# Reading a nanobody interface on a DNA ligase BRCT domain

The surface covered here is mostly loop, with stretches of strand and helix, and it brings together both ends of the target chain and part of its middle. The target is the BRCT domain of DNA ligase from Streptococcus pneumoniae, and the binder is a 126-residue nanobody (VHH). All structures and effects of sequence changes come from a prediction model, not from measurement.

Target sequence: VADAALSGLTVVLTGKLERLKRSEAKSKLESLGAKVTGSISKKTDLVVVGADAGSKLQKAQELGIQVRDEAWLESL

Starting nanobody: QVQLVESGGGLVQAGGSLRLSCAVSGRVDDSYNIGWFRQAPGKEREFVATIRLRDDLILYADSVKGRFTISRDTAKNMVFLQMNSLKIEDTALYYCAVGPRDYSRLRFYRSGDVYWGQGTQVTVSS

Predicted starting complex, target first:
């Protein structure tokens, strides 16, 4: 990806999105340079949350990991 | 015209804390990142932390995660680096910088349009 607004970030996507399919959201994040992973760790830089995000959101909050929503993702 | 002025460096014992400040003057596009870099004697300048002005998206170098915190005071047009649990290897000249999006995790910004401060020295002693 030549233009990488999220380059250097490891991102977890969780919960139900309202506008984007999960595959579309993952593709957008990756096209912006992010590494999308399925589980939260100390290497995780950002969690993108949808509705009913559950235990992954709780873990992000406990670890102090920054959280953004679908609207933020679409504004990129 | 953008100018950056760092302050807050100094001598500190290992395990201690310092808070660096970067005063930003001039108008900066909100798609830009402001960040901290450091250069130790005989080494290349390395990335420490950045914050994107539009949405406060933050990225840290792995070597400082959990010890350093970048933040902003938008009313005062300032960016800070809180450095805790300092180690001897954190000794370096610390630069504040601002520029457009980067192309990789290890580069601050696209080549060209980066504004740098003069640097503030941080020395960590035993």
């Amino acid at each position: 990806v030549a233009d990488a607004a999220l380059s250097g970030l490891t991102v977890v996507l969780t919960g139900k999105l309202e506008r984007l399919k999960r595959s579309e959201a993952k593709s957008k994040l990756e096209s912006l340079g992010a590494k999308v992973t399925g589980s939260i760790s100390k290497k995780t830089d950002l969690v993108v949350v949808g509705a009913d995000a559950g235990s992954k959101l709780q873990k992000a909050q406990e670890l102090g990991i920054q959280v953004r929503d679908e609207a933020w993702l679409e504004s990129l | 015209q953008v100018q950056l002025v760092e302050s807050g460096g100094g001598l500190v014992q290992a395990g201690g804390s310092l808070r660096l400040s970067c005063a930003v003057s001039g108008r900066v596009d909100d798609s830009y990142n402001i960040g901290w870099f450091r250069q130790a004697p005989g080494k290349e300048r390395e990335f420490v932390a950045t914050i994107r002005l539009r949405d406060d998206l933050i990225l840290y170098a792995d070597s400082v995660k959990g010890r350093f915190t970048i933040s902003r005071d938008t009313a005062k047009n300032m960016v800070f680096l809180q450095m805790n649990s300092l180690k001897i290897e954190d000794t370096a000249l610390y630069y504040c910088a601002v520029g457009p999006r980067d192309y990789s995790r290890l580069r601050f910004y696209r080549s060209g349009d980066v504004y740098w401060g003069q640097g503030t020295q941080v020395t960590v002693s035993s």

Numbering runs sequentially along each chain rather than following an antibody scheme. Every swap is in the nanobody, and each design is compared with the parent, meaning the best sequence so far.

## 1. Y103V

This swap replaces an aromatic CDR3 residue with a small branched one. The model cannot place the starting nanobody reliably, so Tyr103 has no contacts to report. In summary, predicted binding stays about level. The placement is still uncertain, and the starting sequence remains the parent.

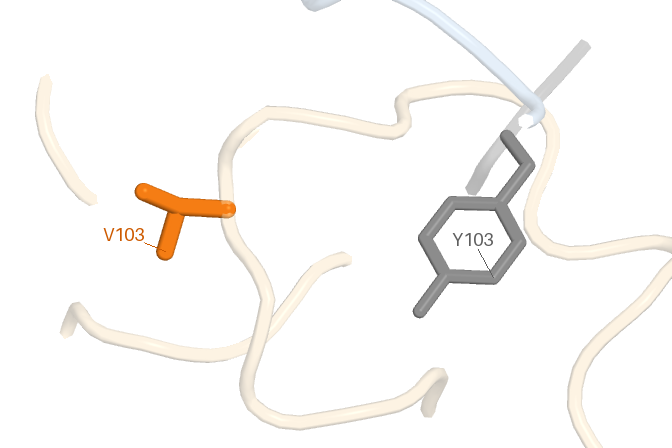
Y103V with the old binder overlaid on the new pose and no target residue near enough to draw; close-ups show old side chains in gray, new ones in orange and target residues in blue. The close-ups each come from a single predicted structure, whose polar contacts are dashed; the description keeps to bonds found in a majority of the models.

## 2. D55G

Asp55 in CDR2, also without assignable contacts, loses its side chain. Our model suggests that this hinders recognition of the target. Neither sequence docks convincingly, so contacts cannot explain the drop, and the swap is discarded.

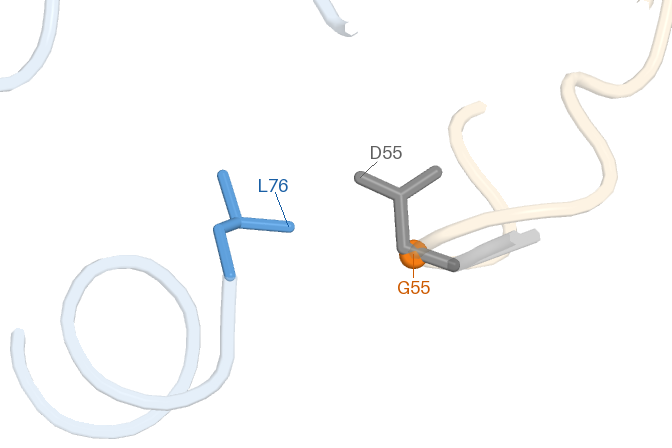
D55G near target Leu76, with the old binder overlaid on the new pose.

## 3. D55N

The same aspartate becomes its neutral amide. From what the model says, this likely diminishes binding. Two uncharged replacements have now fallen short, which hints that the carboxylate is useful, though there is no reliable structure to check. Asp55 stays.

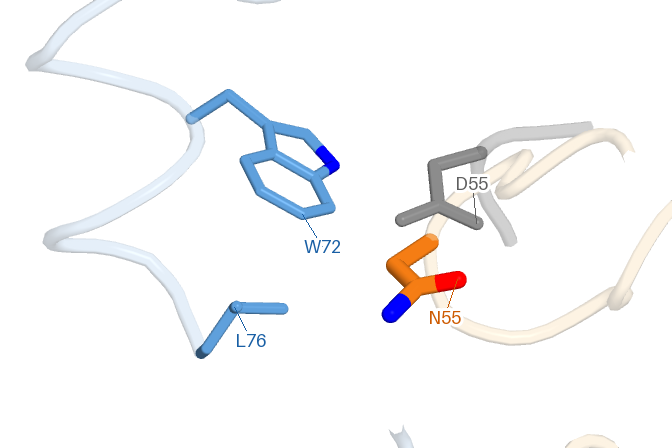
D55N with target Trp72 and Leu76.

## 4. R52W

Arg52 in CDR2, whose contacts are likewise unknown, gives way to a large aromatic. The predicted direction for binding is upward.

The nanobody now settles into a definite pose, with Trp52 resting against target Ala5 and Leu76. A broad ring probably suits these nonpolar side chains better than a charged guanidinium does, and it spans both ends of the target chain. This design becomes the parent.

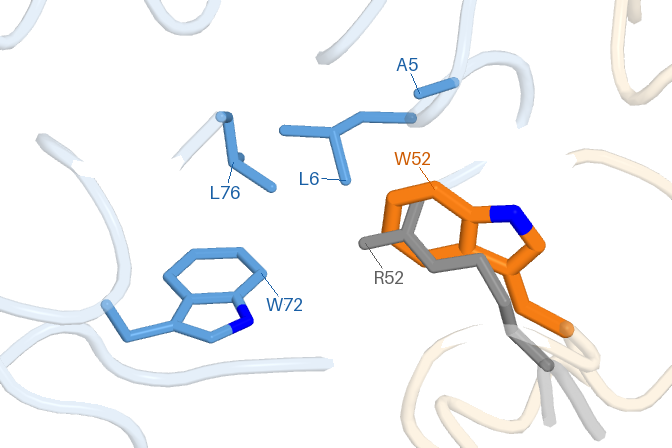
R52W with target Ala5, Leu6, Trp72 and Leu76.

## 5. R54A

Arg54 in CDR2 hydrogen bonds to the side chain and backbone of target Ser75 and lies against target Leu76. Our model suggests that trimming it to alanine hinders recognition. The pose becomes uncertain again, plausibly because a methyl group can neither reach the end of that helix nor donate hydrogen bonds to it. Arg54 stays.

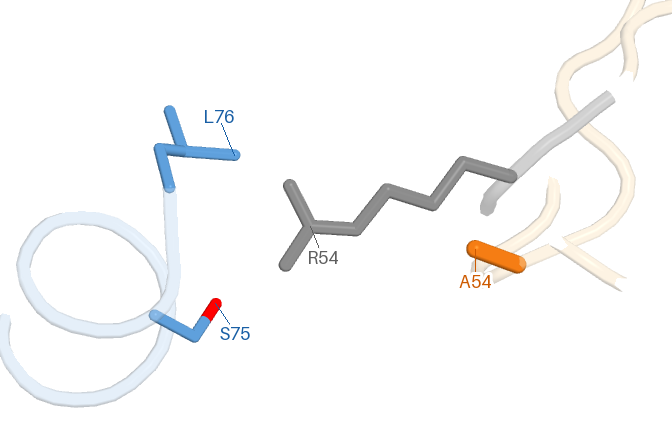
R54A with target Ser75 and Leu76.

## 6. R54D+D56L+Y103W+R105S

In CDR2, Arg54 holds target Ser75 and Leu76, while Asp56 grazes target Gln66 and Arg68. In CDR3, Tyr103 lies against target Ser7 and hydrogen bonds to it through its backbone, and Arg105 just brushes target Gly8. From what the model says, these swaps together likely diminish binding sharply.

No dependable pose survives. Losing Arg54 is a reasonable suspect given design 5, but the blame cannot be divided among four simultaneous changes. None is kept.

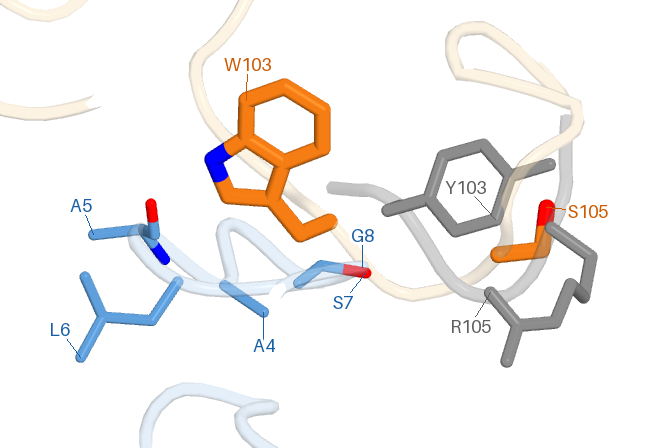
Y103W and R105S overlaid on the parent's pose, with target Ala4 through Gly8.

## 7. D30S

Asp30 in CDR1 has no consistent contact with the target. Predicted binding shows essentially no change with serine. Ser30 makes no lasting contact either, so the charge here seems unimportant, and the parent is unchanged.

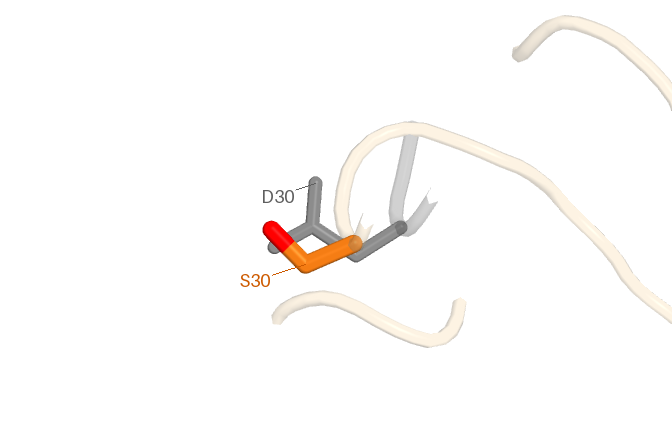
D30S, with no target residue near enough to draw.

## 8. L57K

Leu57 in CDR2 nestles against target Leu9 and Leu46. Our model suggests that lysine here severely hinders recognition. The nanobody loses its defined placement. The likely reason is that a charged amine pushed against leucines gives up water and gets no partner in return. Leu57 stays.

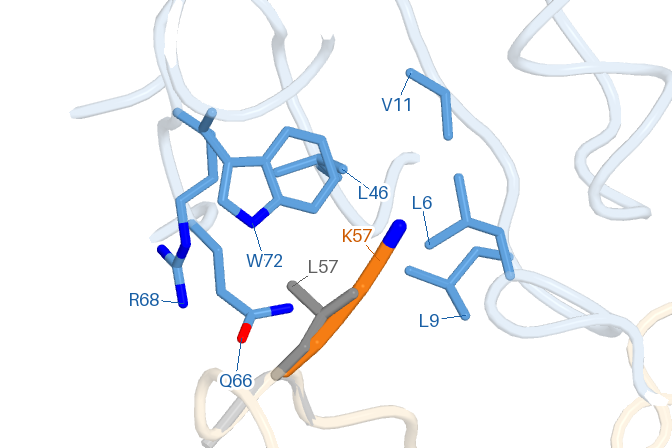
L57K overlaid on the parent's pose, with target residues including Leu9, Leu46 and Trp72.

## 9. R101V+D102P+Y103D+D113L

All four positions are in CDR3. Arg101 lies on target Ala5 and hydrogen bonds to its backbone, Asp102 skims target Ala4 and Ser7, Tyr103 has its packing and backbone hydrogen bond with target Ser7, and Asp113 has no stable contact. From what the model says, the combination likely enhances binding.

Val101 now sits on target Ala4. Pro102 grazes target Ala4 and Ser7, Asp103 only grazes that serine, and Leu113 stays clear. Elsewhere, nanobody Asp55 gains a salt bridge to target Arg68 and framework Lys65 gains a hydrogen bond to the backbone of target Lys43, while Arg54 slips off target Leu76. A stiffer CDR3 may let the whole nanobody seat better, but no single swap can take the credit. All four enter the parent.

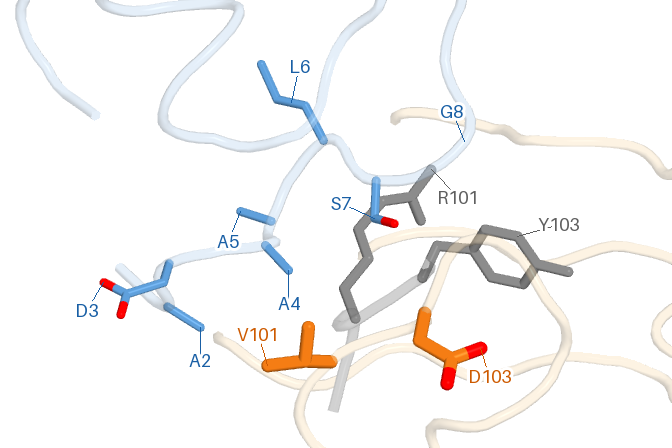
R101V and Y103D with target Ala2 through Gly8.

## 10. D56G

Asp56 in CDR2 was only lightly touching target Gln66 and Arg68 when last examined. With glycine in its place, the predicted direction is steeply downward, and the pose is no longer reliable. Such faint contacts do not explain the loss. Glycine may loosen the turn that positions neighboring Arg54, Asp55 and Leu57. Asp56 is retained.

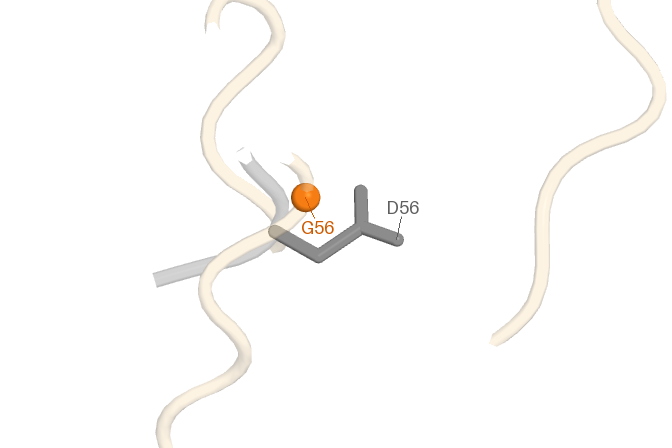
D56G, with no target residue near enough to draw.

## 11. I58M+V101Y+D103Y+S104L

Ile58 in CDR2 hydrogen bonds through its backbone to target Gln66. In CDR3, Val101 rests on target Ala4, Asp103 brushes target Ser7, and Ser104 brushes target Ser7 and Gly8. Our model suggests that this set hinders recognition.

Met58 keeps the backbone bond, and Tyr101 shifts to target Ala5. Tyr103 merely grazes target Asp3, and Leu104 finds no steady partner. The bulkier residues may displace CDR3 from target Ser7, though their individual effects are not separated. The parent stands.

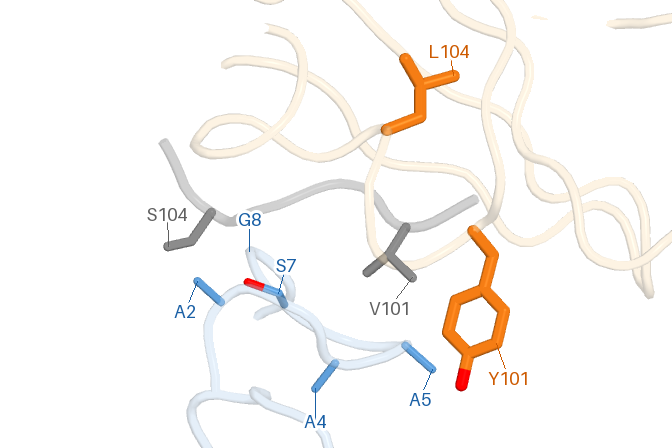
V101Y and S104L with target Ala2, Ala4, Ala5, Ser7 and Gly8.

## 12. R54T

In this parent, Arg54 still hydrogen bonds to the side chain and backbone of target Ser75. From what the model says, threonine likely diminishes binding by a wide margin. The model can no longer place the nanobody with confidence. Threonine can hydrogen bond but is short, so together with the alanine result this suggests a need for arginine's reach, and perhaps its charge. Arg54 stays.

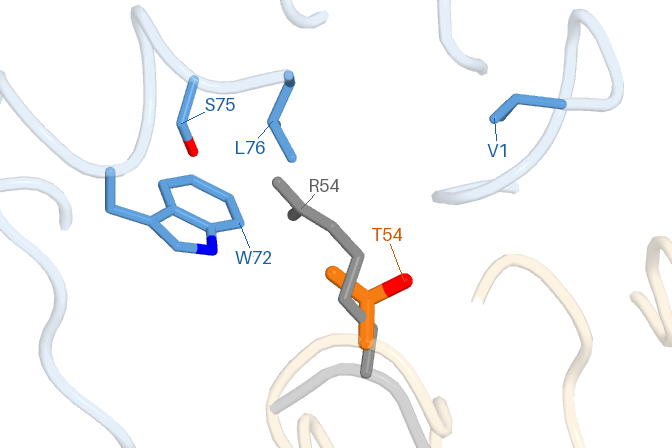
R54T with target Val1, Trp72, Ser75 and Leu76.

## 13. D30S

This CDR1 swap returns on the newer parent, where Asp30 still has no regular target contact. Predicted binding again holds about level. Ser30 remains uninvolved. The salt bridge from nanobody Asp55 to target Arg68 disappears, so that pairing may not be essential. The swap is not carried forward.

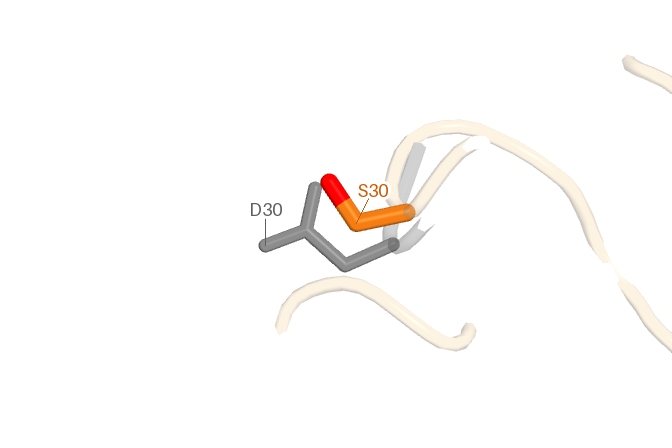
D30S in the newer parent, with no target residue near enough to draw.

## 14. R105K

Arg105 in CDR3 now has no persistent contact, and lysine preserves its charge. Our model suggests that the swap enhances recognition.

Lys105 itself only brushes target Ser7, but nanobody Pro102 now packs against target Ala5 and Ser7. The benefit therefore looks indirect, with the slimmer side chain perhaps letting the loop lie closer. This is the new parent.

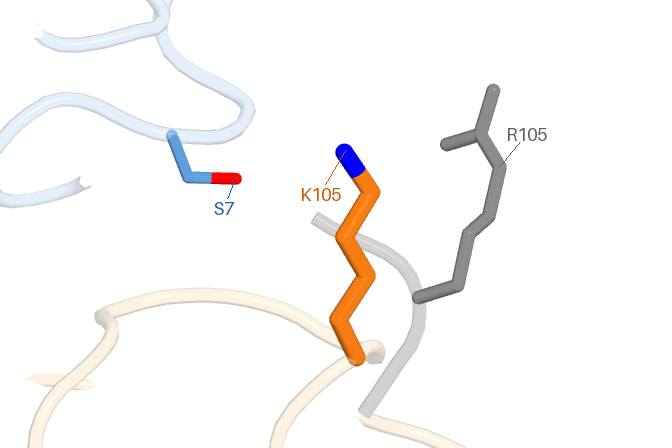
R105K with target Ser7.

## 15. S104L

Ser104 in CDR3 makes no steady contact in this parent. From what the model says, leucine here likely diminishes binding.

Leu104 does not engage the target either. Meanwhile, Pro102 loses its packing on target Ala5 and Ser7, and Asp103 loses a hydrogen bond to that serine. A small polar residue may help maintain the loop's shape, and the same swap could have contributed to the drop in design 11. Ser104 stays.

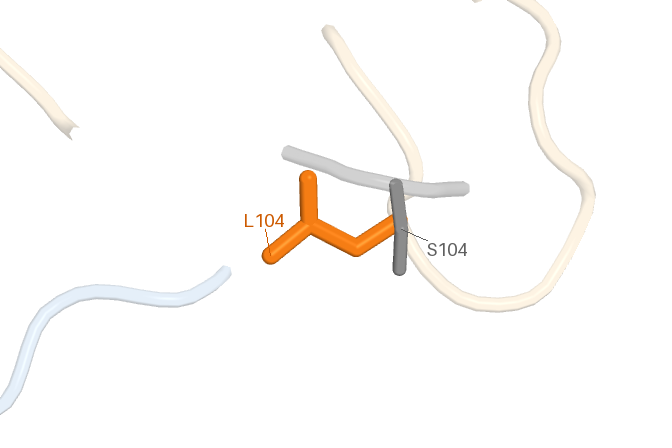
S104L, with no target residue near enough to draw.

## 16. L59S

Leu59 in CDR2 covers target Gly8, Leu9 and Asp45. With serine, predicted binding falls sharply, and no trustworthy pose remains. A small hydroxyl side chain probably leaves this patch uncovered, including the target Leu9 that nanobody Leu57 also leans on. Leu59 is retained.

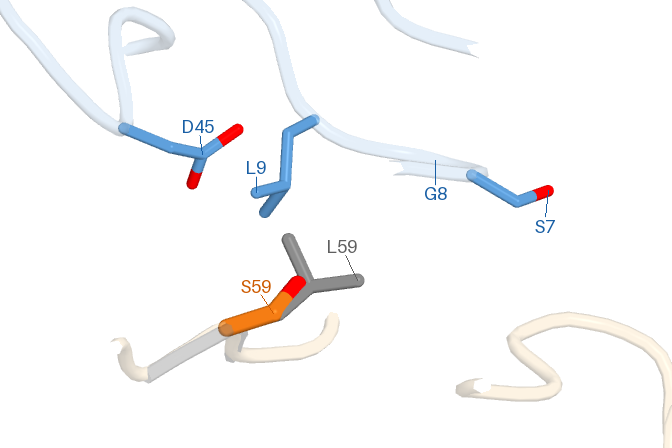
L59S with target Ser7, Gly8, Leu9 and Asp45.

## 17. G99I

Gly99, near the start of CDR3, has no lasting contact with the target. Our model suggests that isoleucine here enhances recognition.

Ile99 makes no steady contact either, and Pro102 actually loses its packing on target Ser7, so the contacts do not account for the gain. A branched residue may restrict the base of the loop in a useful shape. The swap is kept.

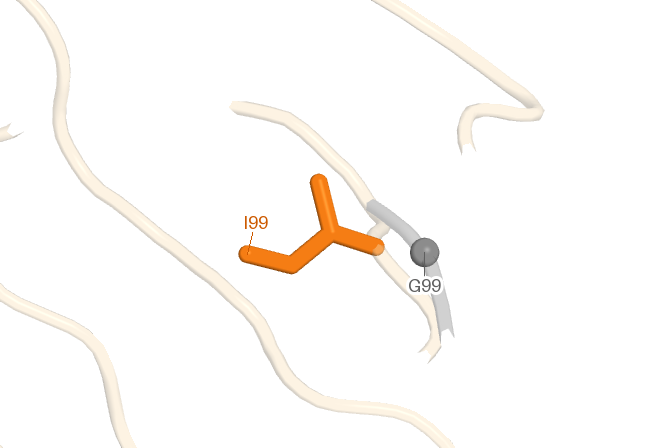
G99I, with no target residue near enough to draw.

## The best design and what the target wants

Design 17 is the best overall and carries R52W+G99I+R101V+D102P+Y103D+R105K+D113L. It is predicted to bind far better than the start, with a confidently modelled interface.

Final nanobody: QVQLVESGGGLVQAGGSLRLSCAVSGRVDDSYNIGWFRQAPGKEREFVATIWLRDDLILYADSVKGRFTISRDTAKNMVFLQMNSLKIEDTALYYCAVIPVPDSKLRFYRSGLVYWGQGTQVTVSS

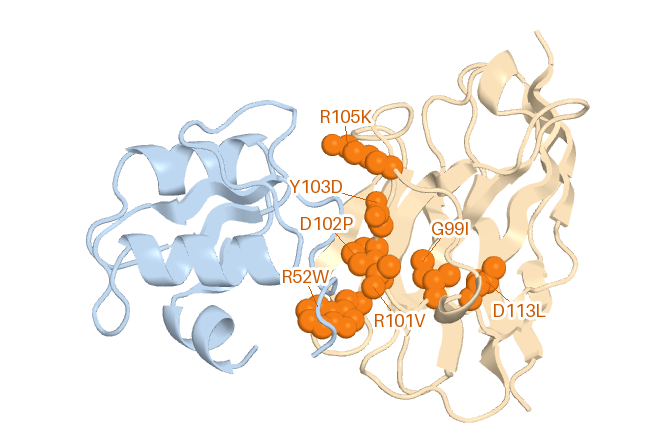
The final complex, with the target in pale blue, the nanobody in pale orange and side chains that differ from the start as orange spheres.

The predictions favor a nonpolar center supplied by CDR2. That means a large aromatic at 52, where tryptophan covers target Val1, Ala5 and Leu76. It also means leucine at 57, against target Leu9, Leu46 and Trp72, and at 59, against target Gly8, Leu9 and Asp45.

Polar contacts surround that center. The model prefers a long hydrogen-bond donor at 54, with arginine reaching target Ser75. Nanobody Asp55 hydrogen bonds to target Trp72 and, through its backbone, to target Arg68, while the backbone of Ile58 bonds to target Gln66. In the framework, Asp62 pairs with target Lys43, and Lys65 pairs with target Asp45 and bonds to the backbone of target Lys42, though neither framework position is tested by a swap.

In CDR3, the favored arrangement is compact. Val101 sits on target Ala4, Pro102 sits on target Ala5 and Leu9, and Asp103 hydrogen bonds to target Ser7, with their support coming only as a group. Ile99 and Lys105 appear to help indirectly, while position 30 in CDR1 seems indifferent to aspartate or serine.

The predictions argue against charge at 57, a small polar residue at 59, short side chains at 54 and, more tentatively, neutralizing Asp55. They also disfavor glycine at 56 and leucine at 104, so residues that hardly touch this target should not be assumed free to change.